# Nanobody variants against a DUF4259 domain-containing protein

The target is a DUF4259 domain-containing protein from Streptomycetaceae.

Target sequence: MGTWDIGPFENDMAADFAYTLDETAPEERENLVRATLIRAIRTQDYLDEGEEVVAAVALIAAQCPGGEPVSTSYGPDEALPTFAADLRMLAIDALDRVLAEKSELADLWDETADGPKWRQSIRRLRAVFDPEPEPQAEVLFDI

Starting nanobody, numbered sequentially along the chain: QVQLQESGGGLVQPGGSLRLSCAASGTDEEILGMGWYRQAPGKERELVASIYRGGNKYYAESVEGRFTISRDNVKNTLYLQMNSLKPEDTAMYYCRDYEDLSWGQGTQVTVSS

Predicted structure:
Amino acid sequence: MGTWDIGPFENDMAADFAYTLDETAPEERENLVRATLIRAIRTQDYLDEGEEVVAAVALIAAQCPGGEPVSTSYGPDEALPTFAADLRMLAIDALDRVLAEKSELADLWDETADGPKWRQSIRRLRAVFDPEPEPQAEVLFDI
Amino acid sequence: QVQLQESGGGLVQPGGSLRLSCAASGTDEEILGMGWYRQAPGKERELVASIYRGGNKYYAESVEGRFTISRDNVKNTLYLQMNSLKPEDTAMYYCRDYEDLSWGQGTQVTVSS
């Protein structure tokens, strides 16, 4: 009952994460995000923090070219620091973990008709950090 | 719970070098990410460098090319080699396991002529 749409902040867990960020000292907000991603990547058993991971990654993506702003009232109200670049590689790994086996979030969405749409939304979010290859810039012949 | 102890700080002249150490104990669990932070007087604590399992490293722009983070997994020790030190590097330096939200006592680095 705590999820109302596919978006990263369209659920109670993500909204609670945003609230926690707002209550966290400004200088510790980046580390809260980092710890959330690291915890997910380390989890070998059942991952039950998928919503928080997707929310955290959405906040990082919002600071990147091609990322969408977090414009919902369920996102954090307080300013966030400019996140260190190492979070971008963690974001990729954390999203891959969310999509893998033993992921509660993925299992629940896969039981619905919207499962493929949700998975596509996660891949779109991941793509923000894994930029498209540049167009083939070299031509082997003078054309 | 990981226990972290920083050491290796001191007083050094501009252009000098120091090597900080951070001994980790209290866990057999694999540590996936660690980093060095610093806090100058009157400023907020800032991330200086990170190292992750697999050897991936990150450096703050202000220290890139001068500082090198490394880790000895046998000794469970994190290092920060600081070269070409500048007065603005003066700060208390802390190491952190990224799954641990507590801070240790730190080690003071002072760069002064």

All structures and binding effects here are computed predictions, and experiments might show otherwise.

Round 1. If p.Asp28Ile, p.Arg53Ser, p.Gly54His and p.Leu101Phe are introduced into the binder, predicted binding improves greatly. The starting design has no reliable placement on the target, but this variant does. In CDR3, Phe101 rests against target Glu28, Asn31 and Leu32. In CDR2, His54 meets target Ile41, and Ser53 grazes target Ile38 and Arg42. Ile28 in CDR1 makes no lasting contact. This round cannot divide the credit among the swaps, and all four enter the baseline.

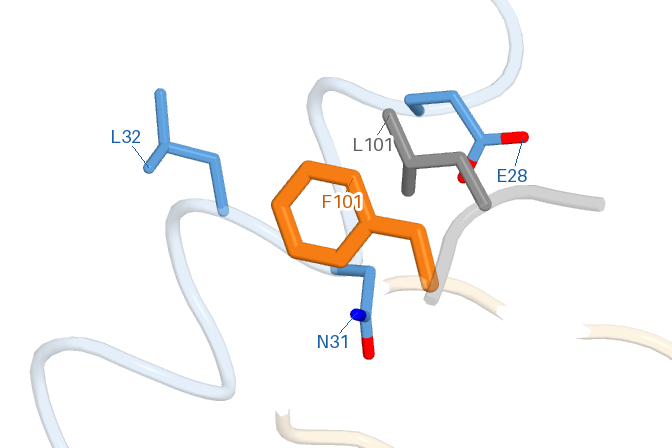
The p.Leu101Phe site beside target Glu28, Asn31 and Leu32, with the old binder laid onto the new pose (old side chain gray, new orange, target residues blue). In every panel, a dashed line is a polar contact in that particular model; the text goes by what most predictions agree on, which may be fewer bonds.

Round 2. Together, p.Ile31Arg, p.Leu32Phe, p.Tyr52Trp and p.Tyr98Leu likely make the nanobody a much looser binder than the baseline, and no dependable pose emerges. In the baseline, binder Ile31 brushes target Arg42, and binder Leu32 lies on target Ala35, Ile38, Arg39 and Arg42. Tyr52 covers target Ile38, Met89 and Leu90 and hydrogen-bonds to Asp86, while Tyr98 contacts target Asn31, Arg34 and Ile38. Losing either tyrosine, or placing arginine near target Arg42, could be responsible.

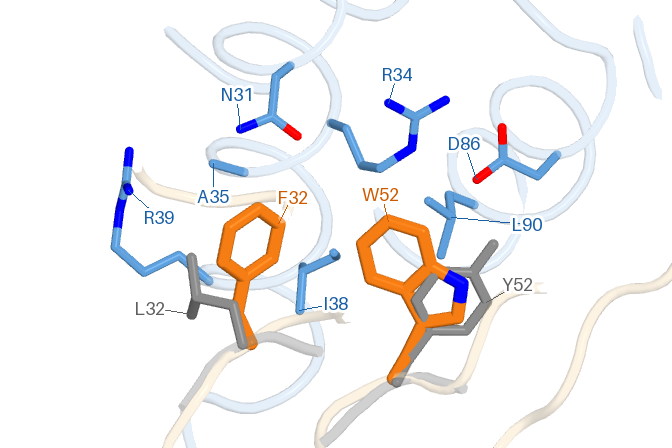
The p.Tyr52Trp and p.Leu32Phe sites on the earlier pose, near target Ala35, Ile38, Arg39, Asp86 and Leu90.

Round 3. In the variant with p.Glu30Thr, p.Ser53Asp, p.Tyr58His and p.Phe101Lys, predicted recognition of the target is far poorer, and the placement becomes uncertain. The swaps remove Glu30's salt bridge to target Arg42, replace the Tyr58 ring that lies on target Ala85 and Asp86, and put a flexible, charged chain where Phe101 meets target Leu32. They also add charge at the lightly engaged position 53. No single cause can be separated.

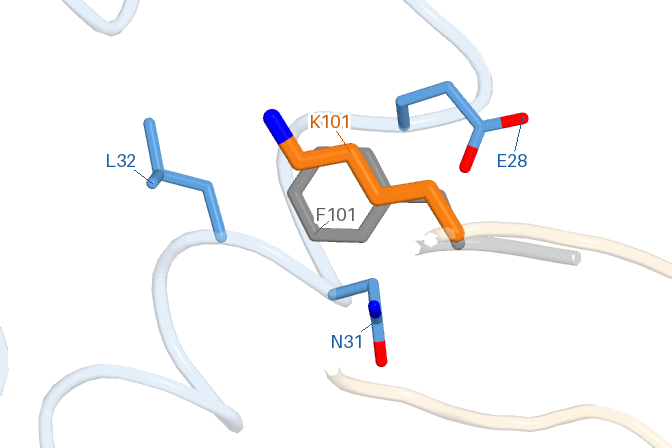
The p.Phe101Lys site on the earlier pose, with target Glu28, Asn31 and Leu32.

Round 4. If p.Asp100Ser is introduced in CDR3, binding is expected to improve. Neither side chain touches the target consistently, so contacts do not explain the gain. Shedding a negative charge may help against an acidic target, or serine may suit the loop better. The swap joins the baseline.

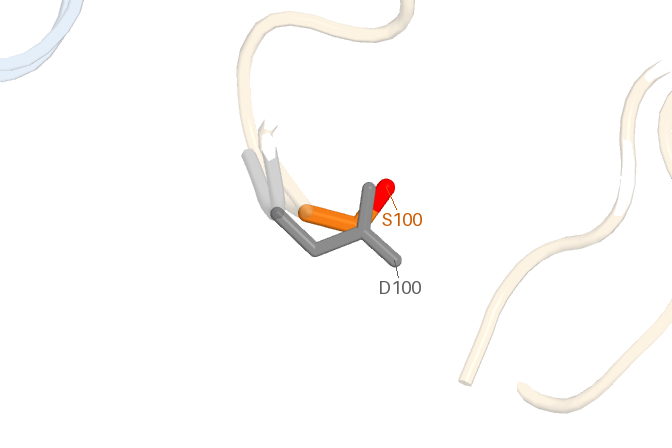
The p.Asp100Ser site, with no target residue close enough to be drawn.

Round 5. The CDR3 swap p.Tyr98Trp likely loosens binding greatly. Tyr98 lies against target Arg34 and Ile38 and forms a backbone hydrogen bond to target Asn31, whereas tryptophan keeps only the Arg34 contact. Elsewhere, binder Tyr37 loses its hydrogen bond to Arg34, and binder Leu32 and Leu47 leave target Arg39 and Ala84, respectively. The larger ring appears to unseat the surrounding interface.

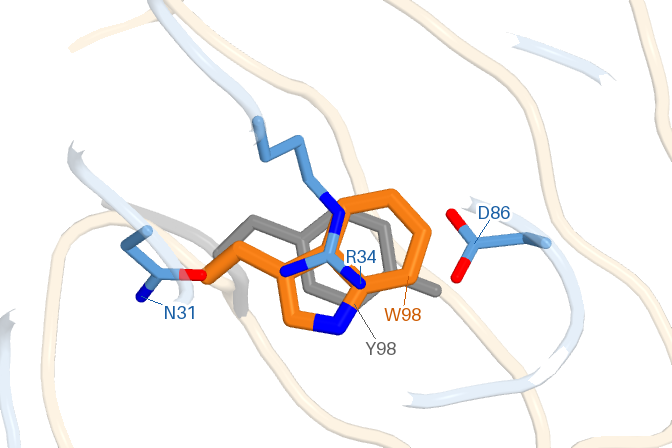
The p.Tyr98Trp site near target Asn31, Arg34 and Asp86, with the old binder laid onto the new pose.

Round 6. In the p.Phe101Thr variant, modelled recognition is far poorer, and the binder has no trustworthy pose. Small, polar threonine probably cannot cover the surface that phenylalanine occupies on target Glu28, Asn31 and Leu32.

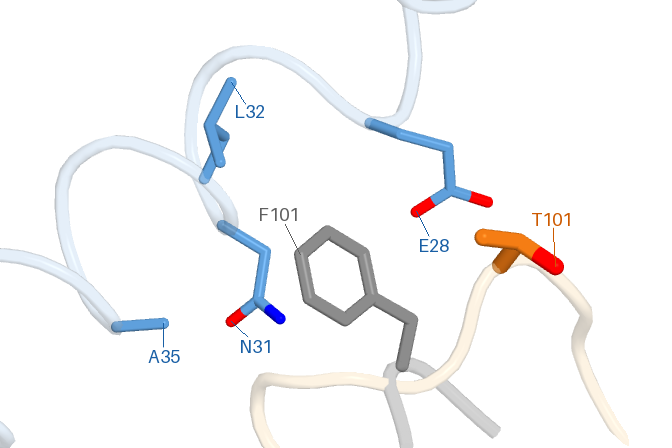
The p.Phe101Thr site on the earlier pose, with target Glu28, Asn31, Leu32 and Ala35.

Round 7. If p.Asn56Leu is introduced in CDR2, predicted binding stays about the same. Asn56 only skims target Asp93, while leucine settles on the hydrophobic target Met89 and Leu90. Binder Ser50 and Tyr52 gain hydrogen bonds to target Asp86 and Arg34, respectively. However, Tyr52 leaves target Met89, Tyr98 leaves target Ile38, and binder Leu32 leaves target Ala35. Gains and losses seem to cancel, and the baseline keeps Asn56.

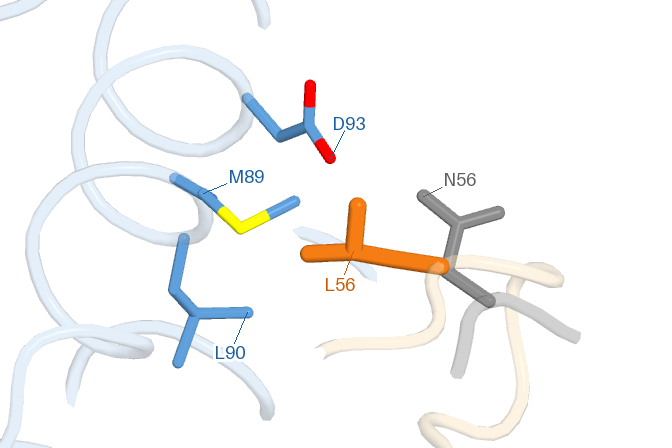
The p.Asn56Leu site with target Met89, Leu90 and Asp93.

Round 8. The reversion p.Phe101Leu likely makes the nanobody a much looser binder. Leucine retains target Asn31 but loses target Glu28 and Leu32. The bond from binder Tyr37 to target Arg34 and the contact of Tyr98 with target Ile38 also disappear. This isolates one swap from round 1 and suggests that position 101 needs the breadth of a ring as well as hydrophobicity.

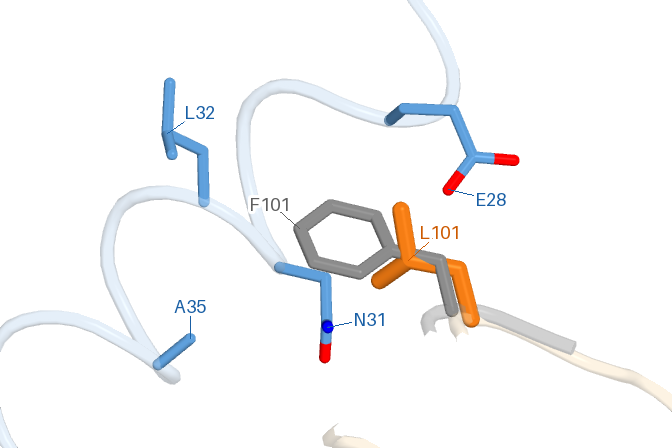
The p.Phe101Leu site with target Glu28, Asn31, Leu32 and Ala35.

Round 9. In the variant with p.Tyr52Phe, p.His54Asp, p.Asn56Asp and p.Phe101Gly, computed recognition is far poorer, with no credible placement. Position 52 loses the hydroxyl suited to bonding with target Asp86, and position 101 loses its side chain. Aspartates replace His54, which rests on the nonpolar target Ile41, and Asn56, which borders the acidic target Asp93. Each change is plausibly harmful.

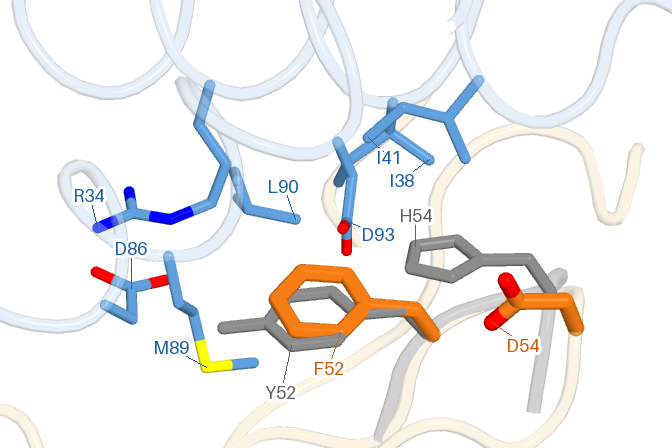
The p.Tyr52Phe and p.His54Asp sites on the earlier pose, near target Ile38, Ile41, Asp86 and Asp93.

Round 10. If p.Leu32Ile is introduced in the binder's CDR1, binding is predicted to weaken sharply. Both residues touch target Ile38 and Arg39, and isoleucine exchanges target Ala35 for Arg42. That small shift hardly explains so large a loss. Branching close to the backbone may disturb the loop.

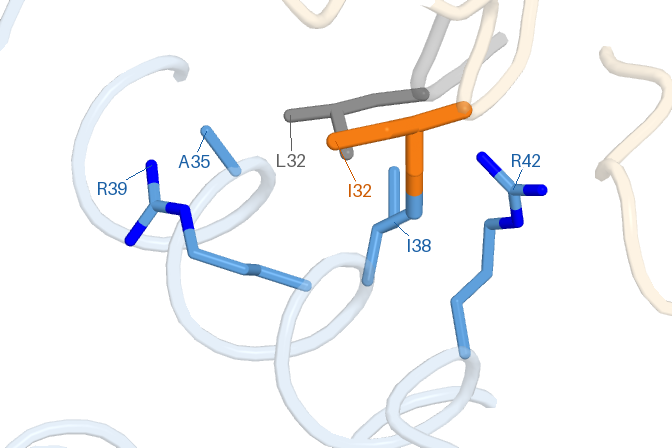
The p.Leu32Ile site with target Ala35, Ile38, Arg39 and Arg42.

Round 11. The CDR2 swap p.Ser53Tyr likely makes binding neither tighter nor looser. Tyrosine turns serine's faint contacts into packing against target Ile38 and Arg42, and adds Ile41. Meanwhile, binder His54, Tyr98 and Tyr52 lose their packing on target Ile41, Ile38 and Asp86, respectively. The ring seems to gain surface at its neighbors' expense, and Ser53 remains.

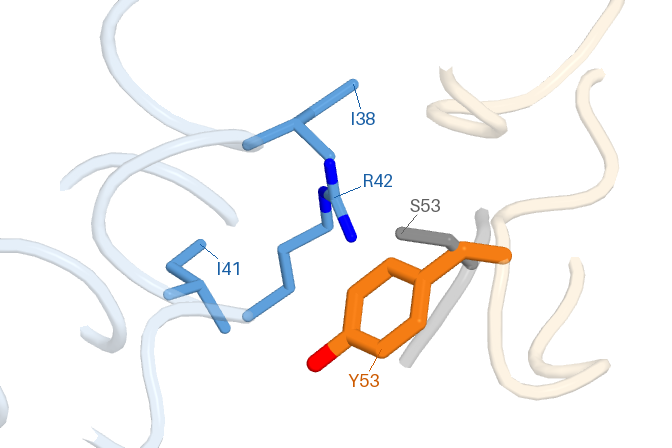
The p.Ser53Tyr site with target Ile38, Ile41 and Arg42.

Round 12. In the variant with p.Glu30Gly, p.Leu32Gly, p.Ser53Ile and p.Tyr58Arg, predicted recognition is far poorer, and no pose is well supported. The glycines remove side chains facing the target helix from Ala35 to Arg42 and may make CDR1 too flexible. Isoleucine adds bulk near target Ile38, and arginine replaces the ring on target Ala85 and Asp86. Their separate effects are unknown.

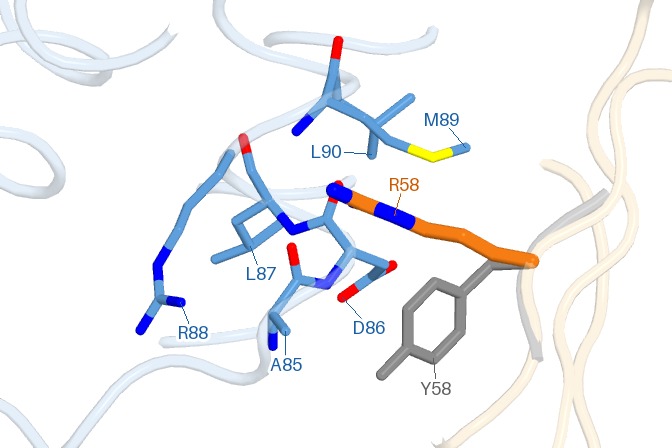
The p.Tyr58Arg site on the earlier pose, beside target Ala85 through Leu90.

Round 13. If p.Phe101Tyr is introduced, binding is expected to weaken, though less than with leucine or threonine. Tyrosine keeps the contacts with target Glu28, Asn31 and Leu32, but binder Arg96 now sits close to the like-charged target Arg34. That repulsion, or the cost of accommodating a hydroxyl, may account for the decline.

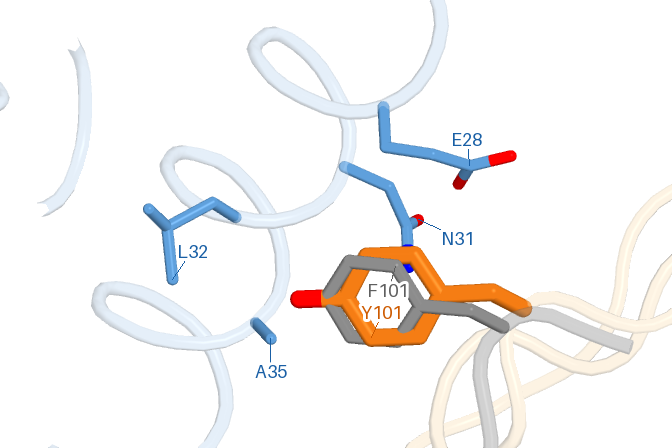
The p.Phe101Tyr site with target Glu28, Asn31, Leu32 and Ala35.

Round 14. Together, p.Tyr52Ile, p.Asn56Tyr, p.Tyr58His and p.Phe101Gln likely make a looser binder, and it adopts a different pose. Ile52 touches target Met89, Ile92 and Asp93, without tyrosine's hydrogen bond to Asp86. Position 56 moves to target Ile92, position 58 moves from target Ala85 and Asp86 to Met89, and Gln101 leaves its predecessor's patch for target Arg34. Because the whole binder shifts, this says little about any one position.

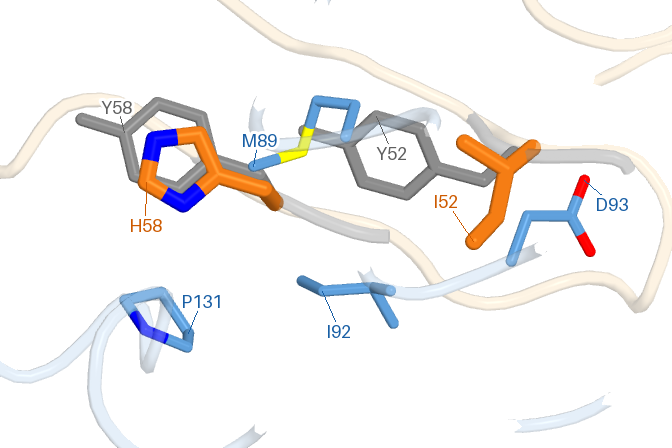
The p.Tyr52Ile and p.Tyr58His sites near target Met89, Ile92, Asp93 and Pro131, with the old binder laid onto the new pose.

Round 15. In the p.Gly33Ser variant, predicted recognition is better. Glycine at this CDR1 position makes no persistent contact, whereas serine rests on target Ile38. Binder Glu99 also reaches Ile38, and His54 and Asn56 gain hydrogen bonds to target Asp93. Binder Leu32 gives up target Ala35, Ile38 and Arg39, so those contacts appear dispensable. The small side chain may reseat the loops more favorably, and it enters the baseline.

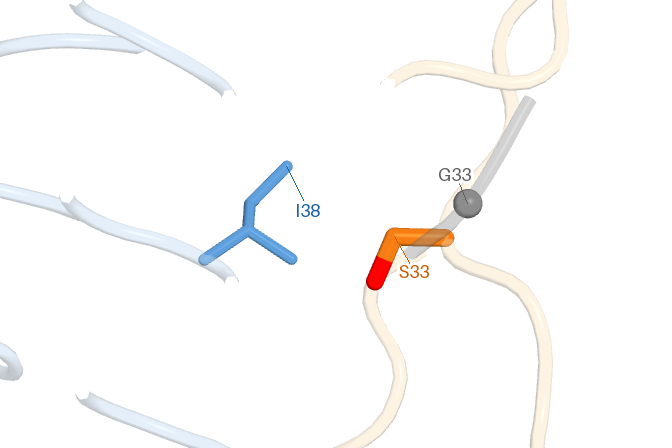
The p.Gly33Ser site with target Ile38.

The best design overall carries p.Asp28Ile, p.Gly33Ser, p.Arg53Ser, p.Gly54His, p.Asp100Ser and p.Leu101Phe. It has a confidently modelled interface and is predicted to bind far better than the starting nanobody.

Final sequence: QVQLQESGGGLVQPGGSLRLSCAASGTIEEILSMGWYRQAPGKERELVASIYSHGNKYYAESVEGRFTISRDNVKNTLYLQMNSLKPEDTAMYYCRDYESFSWGQGTQVTVSS

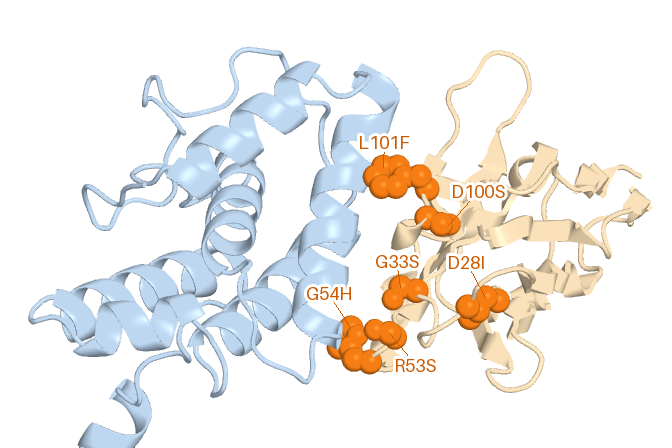
The final complex, with the target pale blue, the binder pale orange and side chains that differ from the start as orange spheres.

The predictions favor a binder that lays aromatic rings across the target's helices at Glu28 to Arg42 and Ala85 to Asp93. The clearest preferences are phenylalanine at binder position 101, against target Glu28, Asn31, Leu32 and Ala35, and tyrosine at 98, against target Arg34 and Ile38. Tyr52 and Tyr58 cover the region around target Asp86, although neither is tested alone. Small serines are favored at 33, beside target Ile38, and at 100, in place of aspartate.

Polar partners complete the modelled interface. Binder Glu30 and Glu99 form salt bridges with target Arg42, and Arg96 forms one with target Glu28. Binder Tyr37 hydrogen-bonds to target Arg34, and His54 and Asn56 to target Asp93. The predictions disfavor smaller or more polar residues at 101, tryptophan at 98 and isoleucine at binder position 32. Extra bulk at 53 or 56 brings no net predicted gain in the swaps tested singly, apparently because it displaces neighboring contacts.